The surface that this nanobody covers on RhlE, an ATP-dependent RNA helicase from Pseudomonadota, is built from helices, a short strand and the loops that join them. It mixes acidic and basic side chains with nonpolar ones and stretches of accessible backbone.

The target sequence, which may be one domain of the protein, is: MYAALPRKRQTLLFSATFSDQIRVLAGLALNDPLTVEVSPRNATATSVKQWLVPVDKKRKEDLFCHLLRKQRWTQVLVFAKTRNGVDQLVERLLAEGVNADGIHGDRPQATRQRALDSFKAREIQVLVATDVAARGLDIDDLPLVVNLDLPIVAEDYVHRIGRTGRAGNKGEAISLVCADEVQLLASIEVLTRQTLPRHEEPDFIPDHRVPMTDASGQVIKKPKKPKKPKENSAKRGLGRWMDSSEAGNAEPTVKAVRKVPSFNGGPRKRKP

The starting nanobody is: EVQLVESGGGLVQAGGSLRLSCVASGIKILYADMAWYRQPPGNERDWVATIYLRNTDYADSVKGRFTVSRDNAKNTLYLQMNSLEPEDTATYYCWDEDNNIWGQGTLVTVSS

This is the structural model for those sequences.
């Protein structure tokens, strides 16, 4: 739906739950929107707590399993970016004794509906889904949503977090974010007009730190080593992108000649 | 289209072991509600074992001797049969409950 529409059309956005965050995103995504409120604004403002945990890409599943045990979560909807990502996490969870199931487009409708019914009945503790598979399914009023991967399309973040929280009750949305995803994070923060709080988990501090971002869409302290003619070794972000070039945090020696005044005036925030 | 292909049957002496395989296509074994059935000569199909996600269950006659499992990378369901008895002689079938699809069967003969 969203991708097929011209940018000048007025799109009707329907959701069973309107939080302040969803209402802001609807205003950003629509030309001259017509807003229909179905929840009190005060209750919506308290209904979803959003934050992220920085983590290395290859440790995301380890981190999820660690948090699941540490926090003793009993009903969790997890979003993964790919169908294989769904399958890998589900297989891992089942092997560790967790009642988990997955939904994505490679599954027959009957098996997807069984997974949903078992999750609502709390027979399945963790349900893992792609964005496409979760659309149109009646999954709302959850206590917790976890983004194993940030969505490629920032608007899908709104759809994901809209499944947790309701009037009068807190919901929570936790994102596991690696350095490669910094541009996706920036897009989400622009769309939501907020900077997501970051909470590092002991023992999971990433080797490739997630660059700092702000709600204006800027990635603070972008790498400055463009090797355009020499990027024959694949332009994987040689630092201009979501940098898996990563180099990153191998912390090159700071060049003294590289002197740039900060807009913030204060100490550098994204330091180590 | 869902297809199930069993293999691994054969002749084995009492007390022996055998592992049956059921290769699936058109579904993912990881999520499938799968079962093993067997049809002794001249008899109806009898339930042997079920596997769904983490849950397994077995007929009383095979508990402790048979183990159902799967290899998700190979999309294959297994039935490990130990301590085989002549009464285990049957054609063994895998079954996909969600699609009501049966394999062709594989014959197991247990000689005394």
């Amino acid at each position: 739906m969203y991708a097929a529409l011209p940018r000048k059309r007025q799109t009707l956005l329907f959701s069973a739950t309107f939080s302040d965050q969803i209402r802001v995103l609807a205003g950003l995504a629509l030309n001259d929107p017509l807003t229909v409120e179905v929840s009190p604004r005060n209750a919506t403002a308290t209904s979803v707590k959003q934050w992220l945990v920085p983590v290395d890409k290859k440790r995301k599943e380890d981190l999820f399993c660690h948090l699941l045990r540490k926090q003793r979560w009993t009903q969790v909807l997890v979003f993964a970016k790919t169908r294989n990502g769904v399958d890998q996490l589900v297989e891992r969870l089942l092997a560790e004794g967790v009642n988990a199931d997955g939904i994505h487009g490679d599954r027959p409708q009957a098996t997807r509906q069984r997974a949903l019914d078992s999750f609502k009945a709390r027979e399945i503790q963790v349900l893992v889904a792609t964005d496409v598979a979760a659309r149109g399914l009646d999954i709302d009023d959850l206590p917790l949503v976890v983004n194993l991967d940030l969505p490629i399309v920032a608007e899908d973040y709104v759809h994901r977090i809209g499944r947790t929280g309701r009037a009068g009750n807190k919901g929570e949305a936790i994102s596991l974010v690696c350095a490669d995803e910094v541009q996706l994070l920036a897009s989400i923060e622009v769309l939501t007009r907020q900077t997501l709080p970051r909470h590092e988990e002991p023992d999971f501090i990433p080797d490739h730190r997630v660059p700092m971002t702000d709600a204006s869409g800027q990635v603070i302290k972008k790498p400055k080593k463009p090797k355009k003619p020499k990027e024959n070794s694949a332009k994987r972000g040689l630092g201009r992108w979501m940098d898996s070039s990563e180099a990153g945090n191998a912390e090159p020696t700071v060049k003294a000649v590289r002197k740039v005044p900060s807009f913030n005036g204060g100490p550098r925030k994204r330091k180590p | 289209e869902v297809q199930l292909v069993e293999s691994g049957g054969g002749l084995v002496q009492a007390g022996g072991s055998l592992r049956l395989s059921c290769v699936a296509s058109g579904i993912k074994i990881l999520y499938a509600d799968m079962a093993w059935y067997r049809q002794p000569p001249g008899n109806e199909r009898d339930w042997v074992a079920t596997i769904y996600l983490r849950n397994t269950d077995y007929a009383d006659s095979v508990k402790g001797r048979f183990t159902v499992s799967r290899d998700n990378a190979k999309n294959t369901l297994y039935l490990q049969m130990n301590s085989l008895e002549p009464e285990d002689t049957a054609t063994y079938y895998c079954w996909d409950e969600d699609n009501n699809i049966w394999g062709q069967g594989t014959l197991v003969t247990v000689s005394s």

Every structure and outcome here is a computational prediction, with no experimental measurement behind it. Residues are numbered sequentially along each chain, without an antibody numbering scheme. Each round mutates the binder and compares it with the baseline, the best design so far.

## Round 1: Y52W

The binder's Tyr52, in CDR2, hydrogen-bonds to the target's Asp101 and Arg114 and rests against the arginine. As for Y52W, the binder is predicted to end up binding far worse, and the baseline stands.

The variant has no reliably modelled position on the target, so its contacts cannot be read. Tryptophan lacks the hydroxyl and is bulkier, and either difference could matter beside these charged residues.

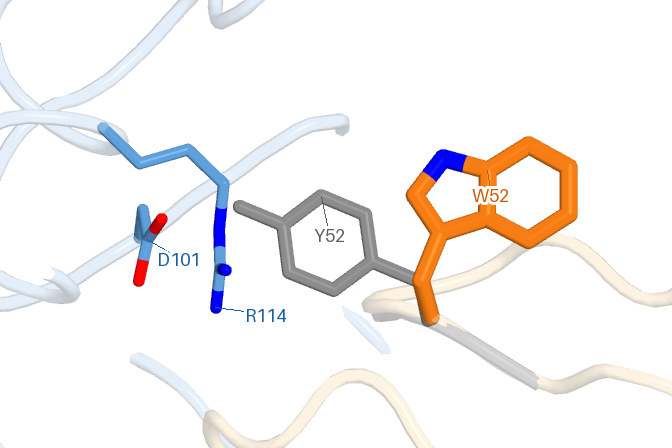
Y52W is laid onto the earlier pose near Asp101 and Arg114, with the old side chain gray, the new one orange and target residues blue. Throughout, dashed lines are the polar contacts of just the one model drawn; only those that persist from model to model count as bonds in the text.

## Round 2: D33I

The binder's Asp33, in CDR1, only grazes the target's Arg114. Should D33I be made, recognition of the target is predicted to improve, and the mutation enters the baseline.

Ile33 lies against Arg114, and the binder shifts. An acid might seem the natural partner for arginine, but Asp33 forms no salt bridge with it. A nonpolar side chain probably makes better use of the arginine's hydrocarbon stem and costs less to remove from water.

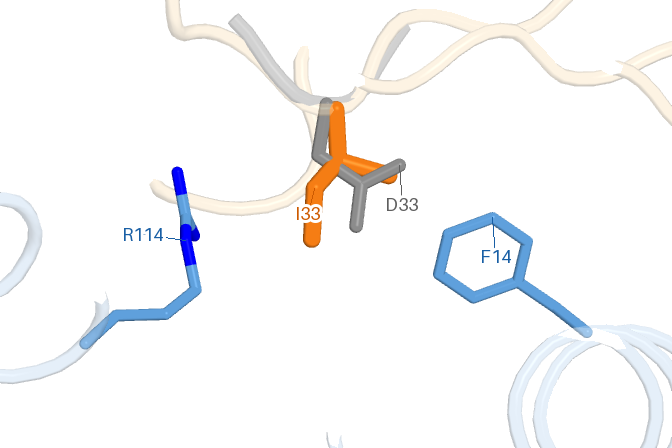
D33I is shown with target Phe14 and Arg114, the old binder laid onto the new pose.

## Round 3: Y31F + A32S

In CDR1, Tyr31 hydrogen-bonds to the target's Asp87 and touches Val90, Asp101, Gly102 and Arg107, while its backbone bonds to Arg114. Ala32 just brushes Arg114. Should Y31F + A32S be adopted, the target is expected to be held more weakly, so neither is kept.

Phe31 retains the ring contacts and adds a backbone bond to Arg107, but cannot hydrogen-bond to Asp87. Ser32 remains marginal. The binder shifts, and its framework residue Asn72 loses a hydrogen bond to target Glu91. The missing hydroxyl is a plausible cause, though the mutations are not separated.

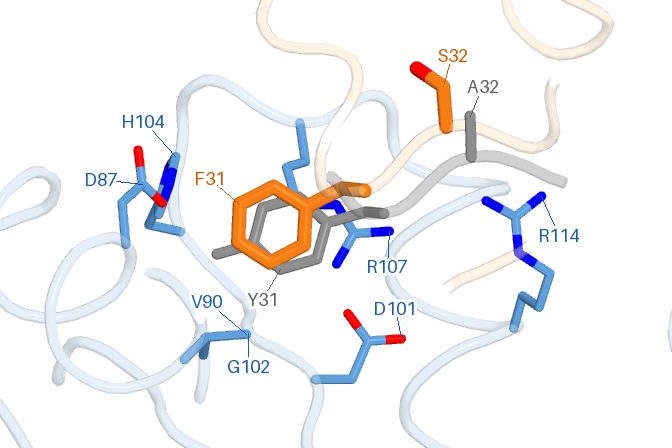
Y31F + A32S is shown with target residues including Asp87, Val90, Arg107 and Arg114.

## Round 4: L53Q

Leu53, in CDR2, sits against the target's Leu94 and Asp101. As for L53Q, the binder ends up binding worse in the prediction, and the baseline is unchanged.

Gln53 still touches Leu94 and makes hydrogen bonds to Asp101 and the backbone of Ala100. The binder moves, however, and the bond from its Asn72 to Glu91 is lost. In this setting the new bonds apparently fail to repay the cost of burying an amide and adjusting the pose.

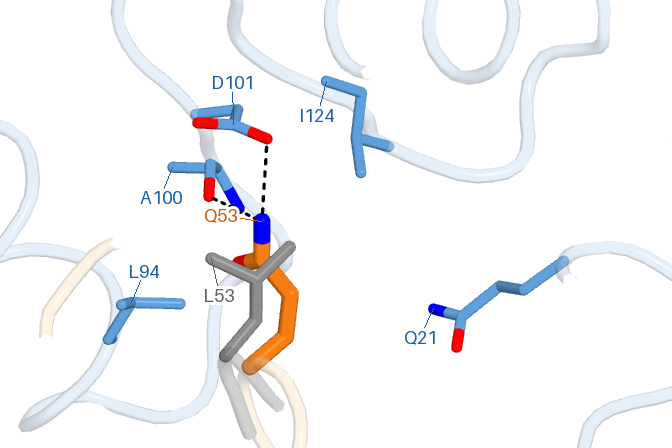
L53Q is shown with target residues including Leu94, Ala100, Asp101 and Ile124.

## Round 5: Y52W

With Ile33 in place, the binder's Tyr52 leans on target Arg114 and hydrogen-bonds to it. Should Y52W be made here, predicted recognition deteriorates, and tyrosine stays.

Trp52 touches Arg114 and reaches Ser118 in a shifted pose, but makes no hydrogen bond. The larger ring seems a poor exchange for the hydroxyl.

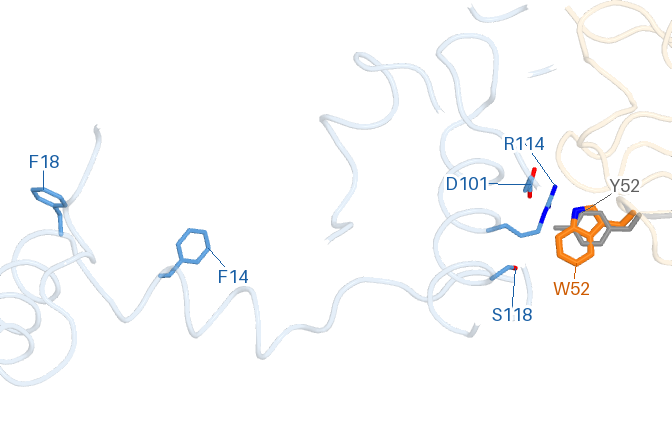
Y52W is shown with target residues including Asp101, Arg114 and Ser118.

## Round 6: L30N + Y52D

Leu30, in CDR1, covers the target's Asp87, Val90 and Glu91, and Tyr52 is still bonded to Arg114. Should L30N + Y52D be adopted, the target is predicted to be held far more weakly, and both are dropped.

No dependable pose emerges. Both mutations replace a sizeable packing surface with a small polar group, and Asp52 may also bring a negative charge near target Asp101. Their shares of the loss are unknown.

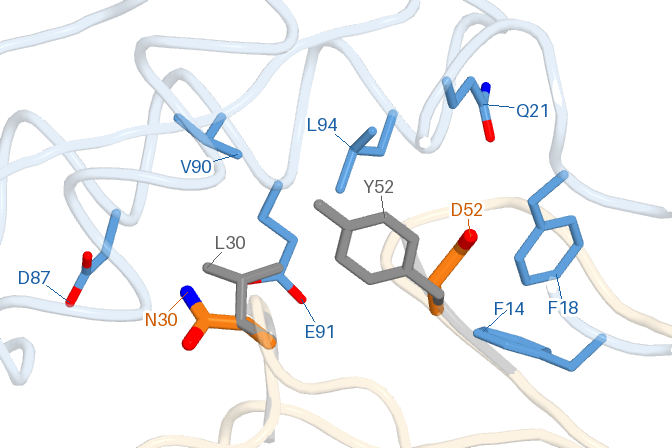
L30N + Y52D is laid onto the earlier pose, with target residues including Asp87, Val90, Glu91 and Leu94.

## Round 7: L53Q + R54L

Leu53 touches target Leu94 and Asp101. Its CDR2 neighbour Arg54 runs along Leu94, Gly97, Val98 and Asn99, hydrogen-bonding to Asn99 and the Gly97 backbone. As for L53Q + R54L, the binder is predicted to end up binding better, and the pair joins the baseline.

Leu54 covers the same stretch as arginine and bonds to Asn99 through its backbone. Gln53 makes the hydrogen bonds seen in round 4 and now also fits against Ala100 and Ile124. The binder shifts, giving up the bonds from Tyr52 to Arg114 and from Asn72 to Glu91.

Since L53Q alone is unfavorable on the same baseline, R54L is what turns the result. Leucine probably suits the nonpolar surface around Leu94 and may let Gln53 settle more closely. Whether it needs Gln53 is untested.

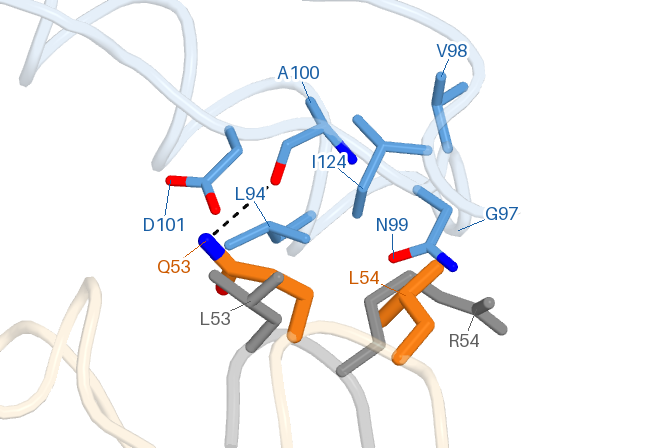
L53Q + R54L is shown with target Leu94, the stretch from Gly97 to Asp101, and Ile124.

## Round 8: Y52L

The binder's Tyr52 now hydrogen-bonds to target Asp101 and also contacts Arg114 and Ile124. Should Y52L be made, recognition is expected to deteriorate, so the baseline holds.

Leu52 scarcely reaches Arg114, and as the binder shifts, Gln53 parts from Ile124. Taken with the tryptophan results, this suggests that the position needs both tyrosine's ring and its polar tip.

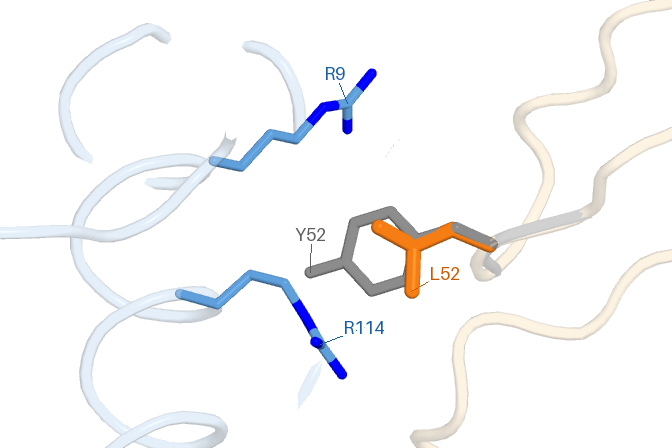
Y52L is shown with target Arg9 and Arg114, the old binder laid onto the new pose.

## Round 9: Y31F + L54R

Tyr31 holds its hydrogen bond to target Asp87 and its broad ring contacts, while Leu54 spans Leu94 and Gly97 to Asn99. Should Y31F + L54R be adopted, the modelled hold on the target becomes far weaker, and neither is retained.

The binder takes a different pose. Phe31 touches only Asp87, Val90 and Arg107, and Arg54 meets Gly97 and bonds to the Leu94 backbone. Weakening CDR1 and CDR2 together may explain the size of the loss.

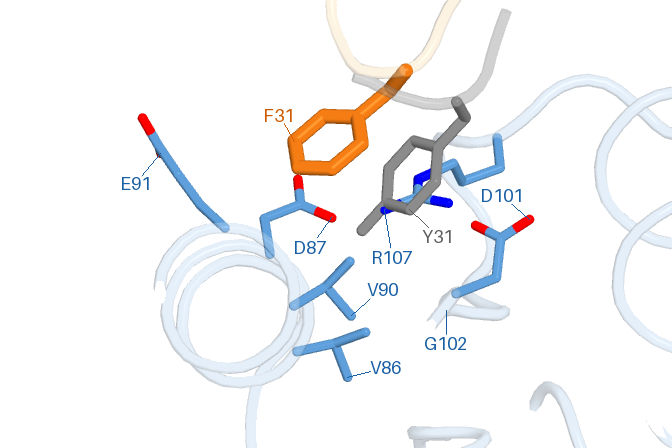
Y31F is shown with target residues including Asp87, Val90, Asp101 and Arg107.

## Round 10: L30K

The binder's Leu30 lies across target Asp87, Val90 and Glu91. As for L30K, the binder ends up binding far worse by prediction, and leucine remains.

Lys30 forms a salt bridge with Asp87, but in a different pose and without leucine's packing. Although acids flank this spot, covering Val90 and the nonpolar parts of its neighbours appears to matter more than matching their charge.

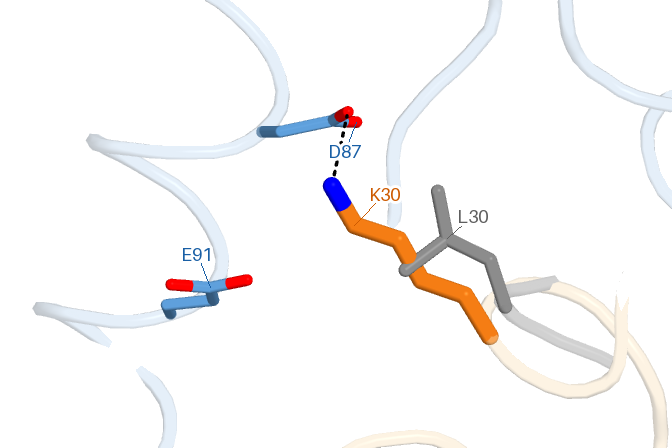
L30K is shown with target Asp87 and Glu91, the old binder laid onto the new pose.

## Round 11: K28F + L54N

Lys28, in CDR1, forms a salt bridge with target Asp87, and Leu54 covers Leu94 and the adjoining loop. Should K28F + L54N be made, computed recognition deteriorates, and the pair is set aside.

In the shifted complex, Phe28 finds no lasting partner. Asn54 touches Leu94, bonds to its backbone and keeps the main-chain bond to Asn99, but no longer lies along the loop. The lost salt bridge, the reduced packing or both could be responsible.

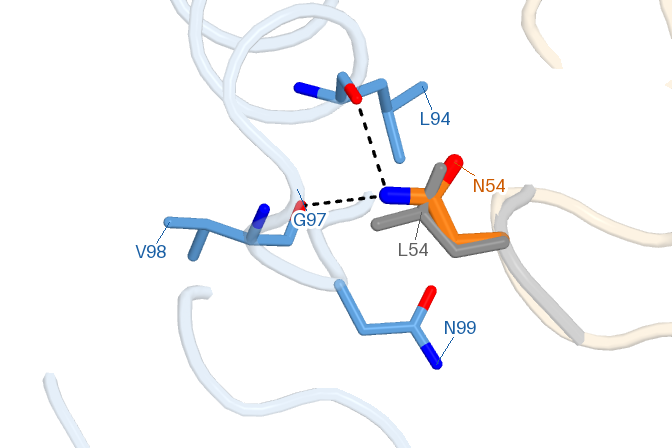
L54N is shown with target Leu94, Gly97, Val98 and Asn99, the old binder laid onto the new pose.

## Round 12: L30G + Y31F

Leu30 and Tyr31 both contact target Asp87 and Val90, with the tyrosine hydrogen-bonded to the aspartate. Should L30G + Y31F be adopted, the target is predicted to be held more weakly, leaving the baseline as it is.

Gly30 makes no persistent contact, and the ring of Phe31 meets only Asp87 and Arg107. As the binder shifts, Lys28 loses its salt bridge and Gln53 leaves Ile124. Tyr52 reaches target Ser118, and the binder's Asn55 bonds to the Glu123 backbone, but these gains apparently cannot offset a loosened CDR1.

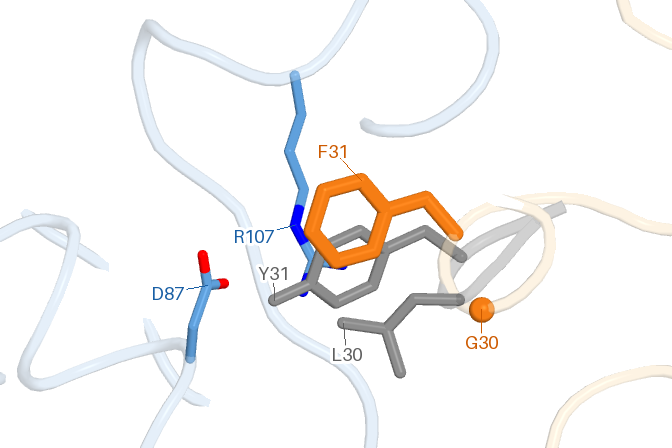
L30G + Y31F is shown with target Asp87 and Arg107, the old binder laid onto the new pose.

## Round 13: A32S + D57Y

Ala32 only skims target Arg114, and Asp57, in CDR2, has no stable contact with the target. As for A32S + D57Y, the binder is expected to end up binding better, and both pass into the baseline.

Ser32 and Tyr57 engage the target no more than their predecessors, although Tyr52 gains a contact with Ser118. The contacts do not really explain the gain, and neither mutation can be credited alone.

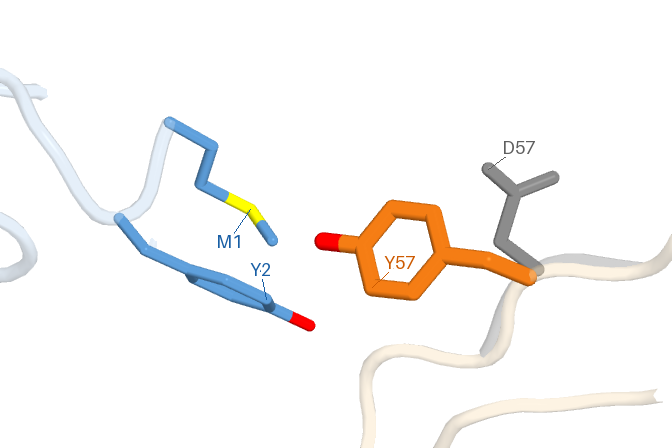
D57Y is shown with target Met1 and Tyr2.

## Round 14: Y31N + Y57W

Tyr31 reaches from target Asp87 and Val90 to Asp101, Gly102 and Arg107, whereas Tyr57 makes no regular contact. Should Y31N + Y57W be made, recognition is predicted to deteriorate sharply, and both are discarded.

Asn31 still hydrogen-bonds to Asp87, but otherwise meets only Arg107. In the shifted pose, Trp57 touches target Ile22 and Leu25, the backbone of the binder's Ala73 bonds to Glu91, and Gln53 loses its bond to Ala100. A hydrogen bond without the ring is probably insufficient at position 31, though Trp57 may share the blame.

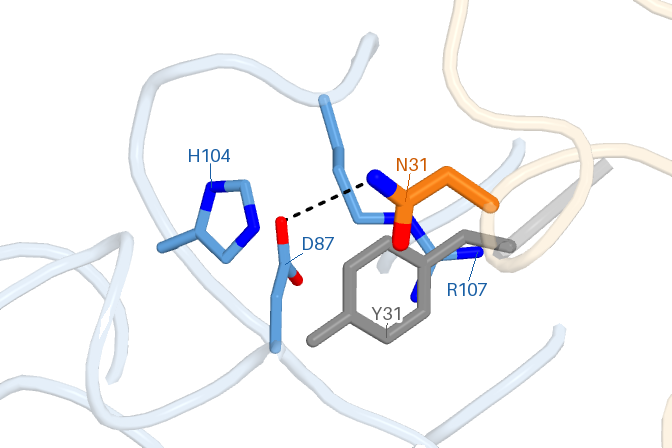
Y31N is shown with target Asp87, His104 and Arg107, the old binder laid onto the new pose.

## The resulting design

The best design is that of round 13, carrying A32S + D33I + L53Q + R54L + D57Y. It is predicted to bind far better than the start, with a confidently modelled interface.

Its sequence is: EVQLVESGGGLVQAGGSLRLSCVASGIKILYSIMAWYRQPPGNERDWVATIYQLNTYYADSVKGRFTVSRDNAKNTLYLQMNSLEPEDTATYYCWDEDNNIWGQGTLVTVSS

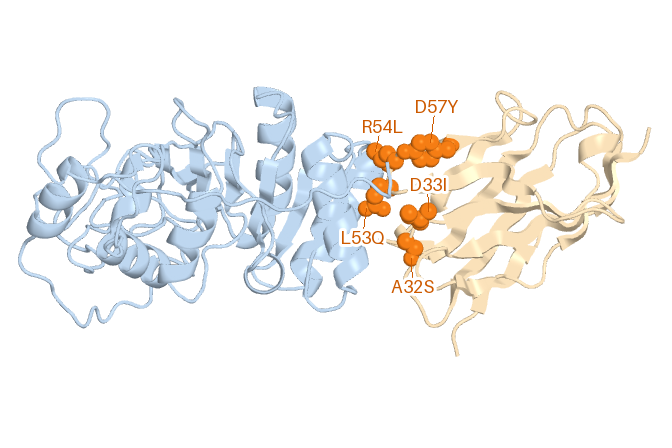
The whole final complex is shown with the target pale blue, the binder pale orange and the side chains that differ from the start as orange spheres.

## What the target wants from a binder

In CDR1, the predictions favor a nonpolar side chain such as Leu30 over target Val90, and Ile33 against Arg114. Tyr31 supplies both a ring and a hydroxyl for Asp87. Every variant replacing it fares worse, though each carries a second mutation.

In CDR2, they favor Tyr52 among target Asp101, Arg114, Ser118 and Ile124, and Leu54 along Leu94 and the following loop. Gln53 bonds to Ala100 and Asp101, but is supported only alongside Leu54. The binder's Asn55 with target Asn99, Asn72 with Glu91, and CDR3 Asp98 with Thr111 and Arg114 complete the interface, although none is varied. The roles of Ser32 and Tyr57 remain unclear.

The predictions argue against charging or shrinking position 30, replacing Tyr31 or Tyr52, and putting polar side chains at 54. On this surface, a new salt bridge or hydrogen bond seldom makes up for lost packing.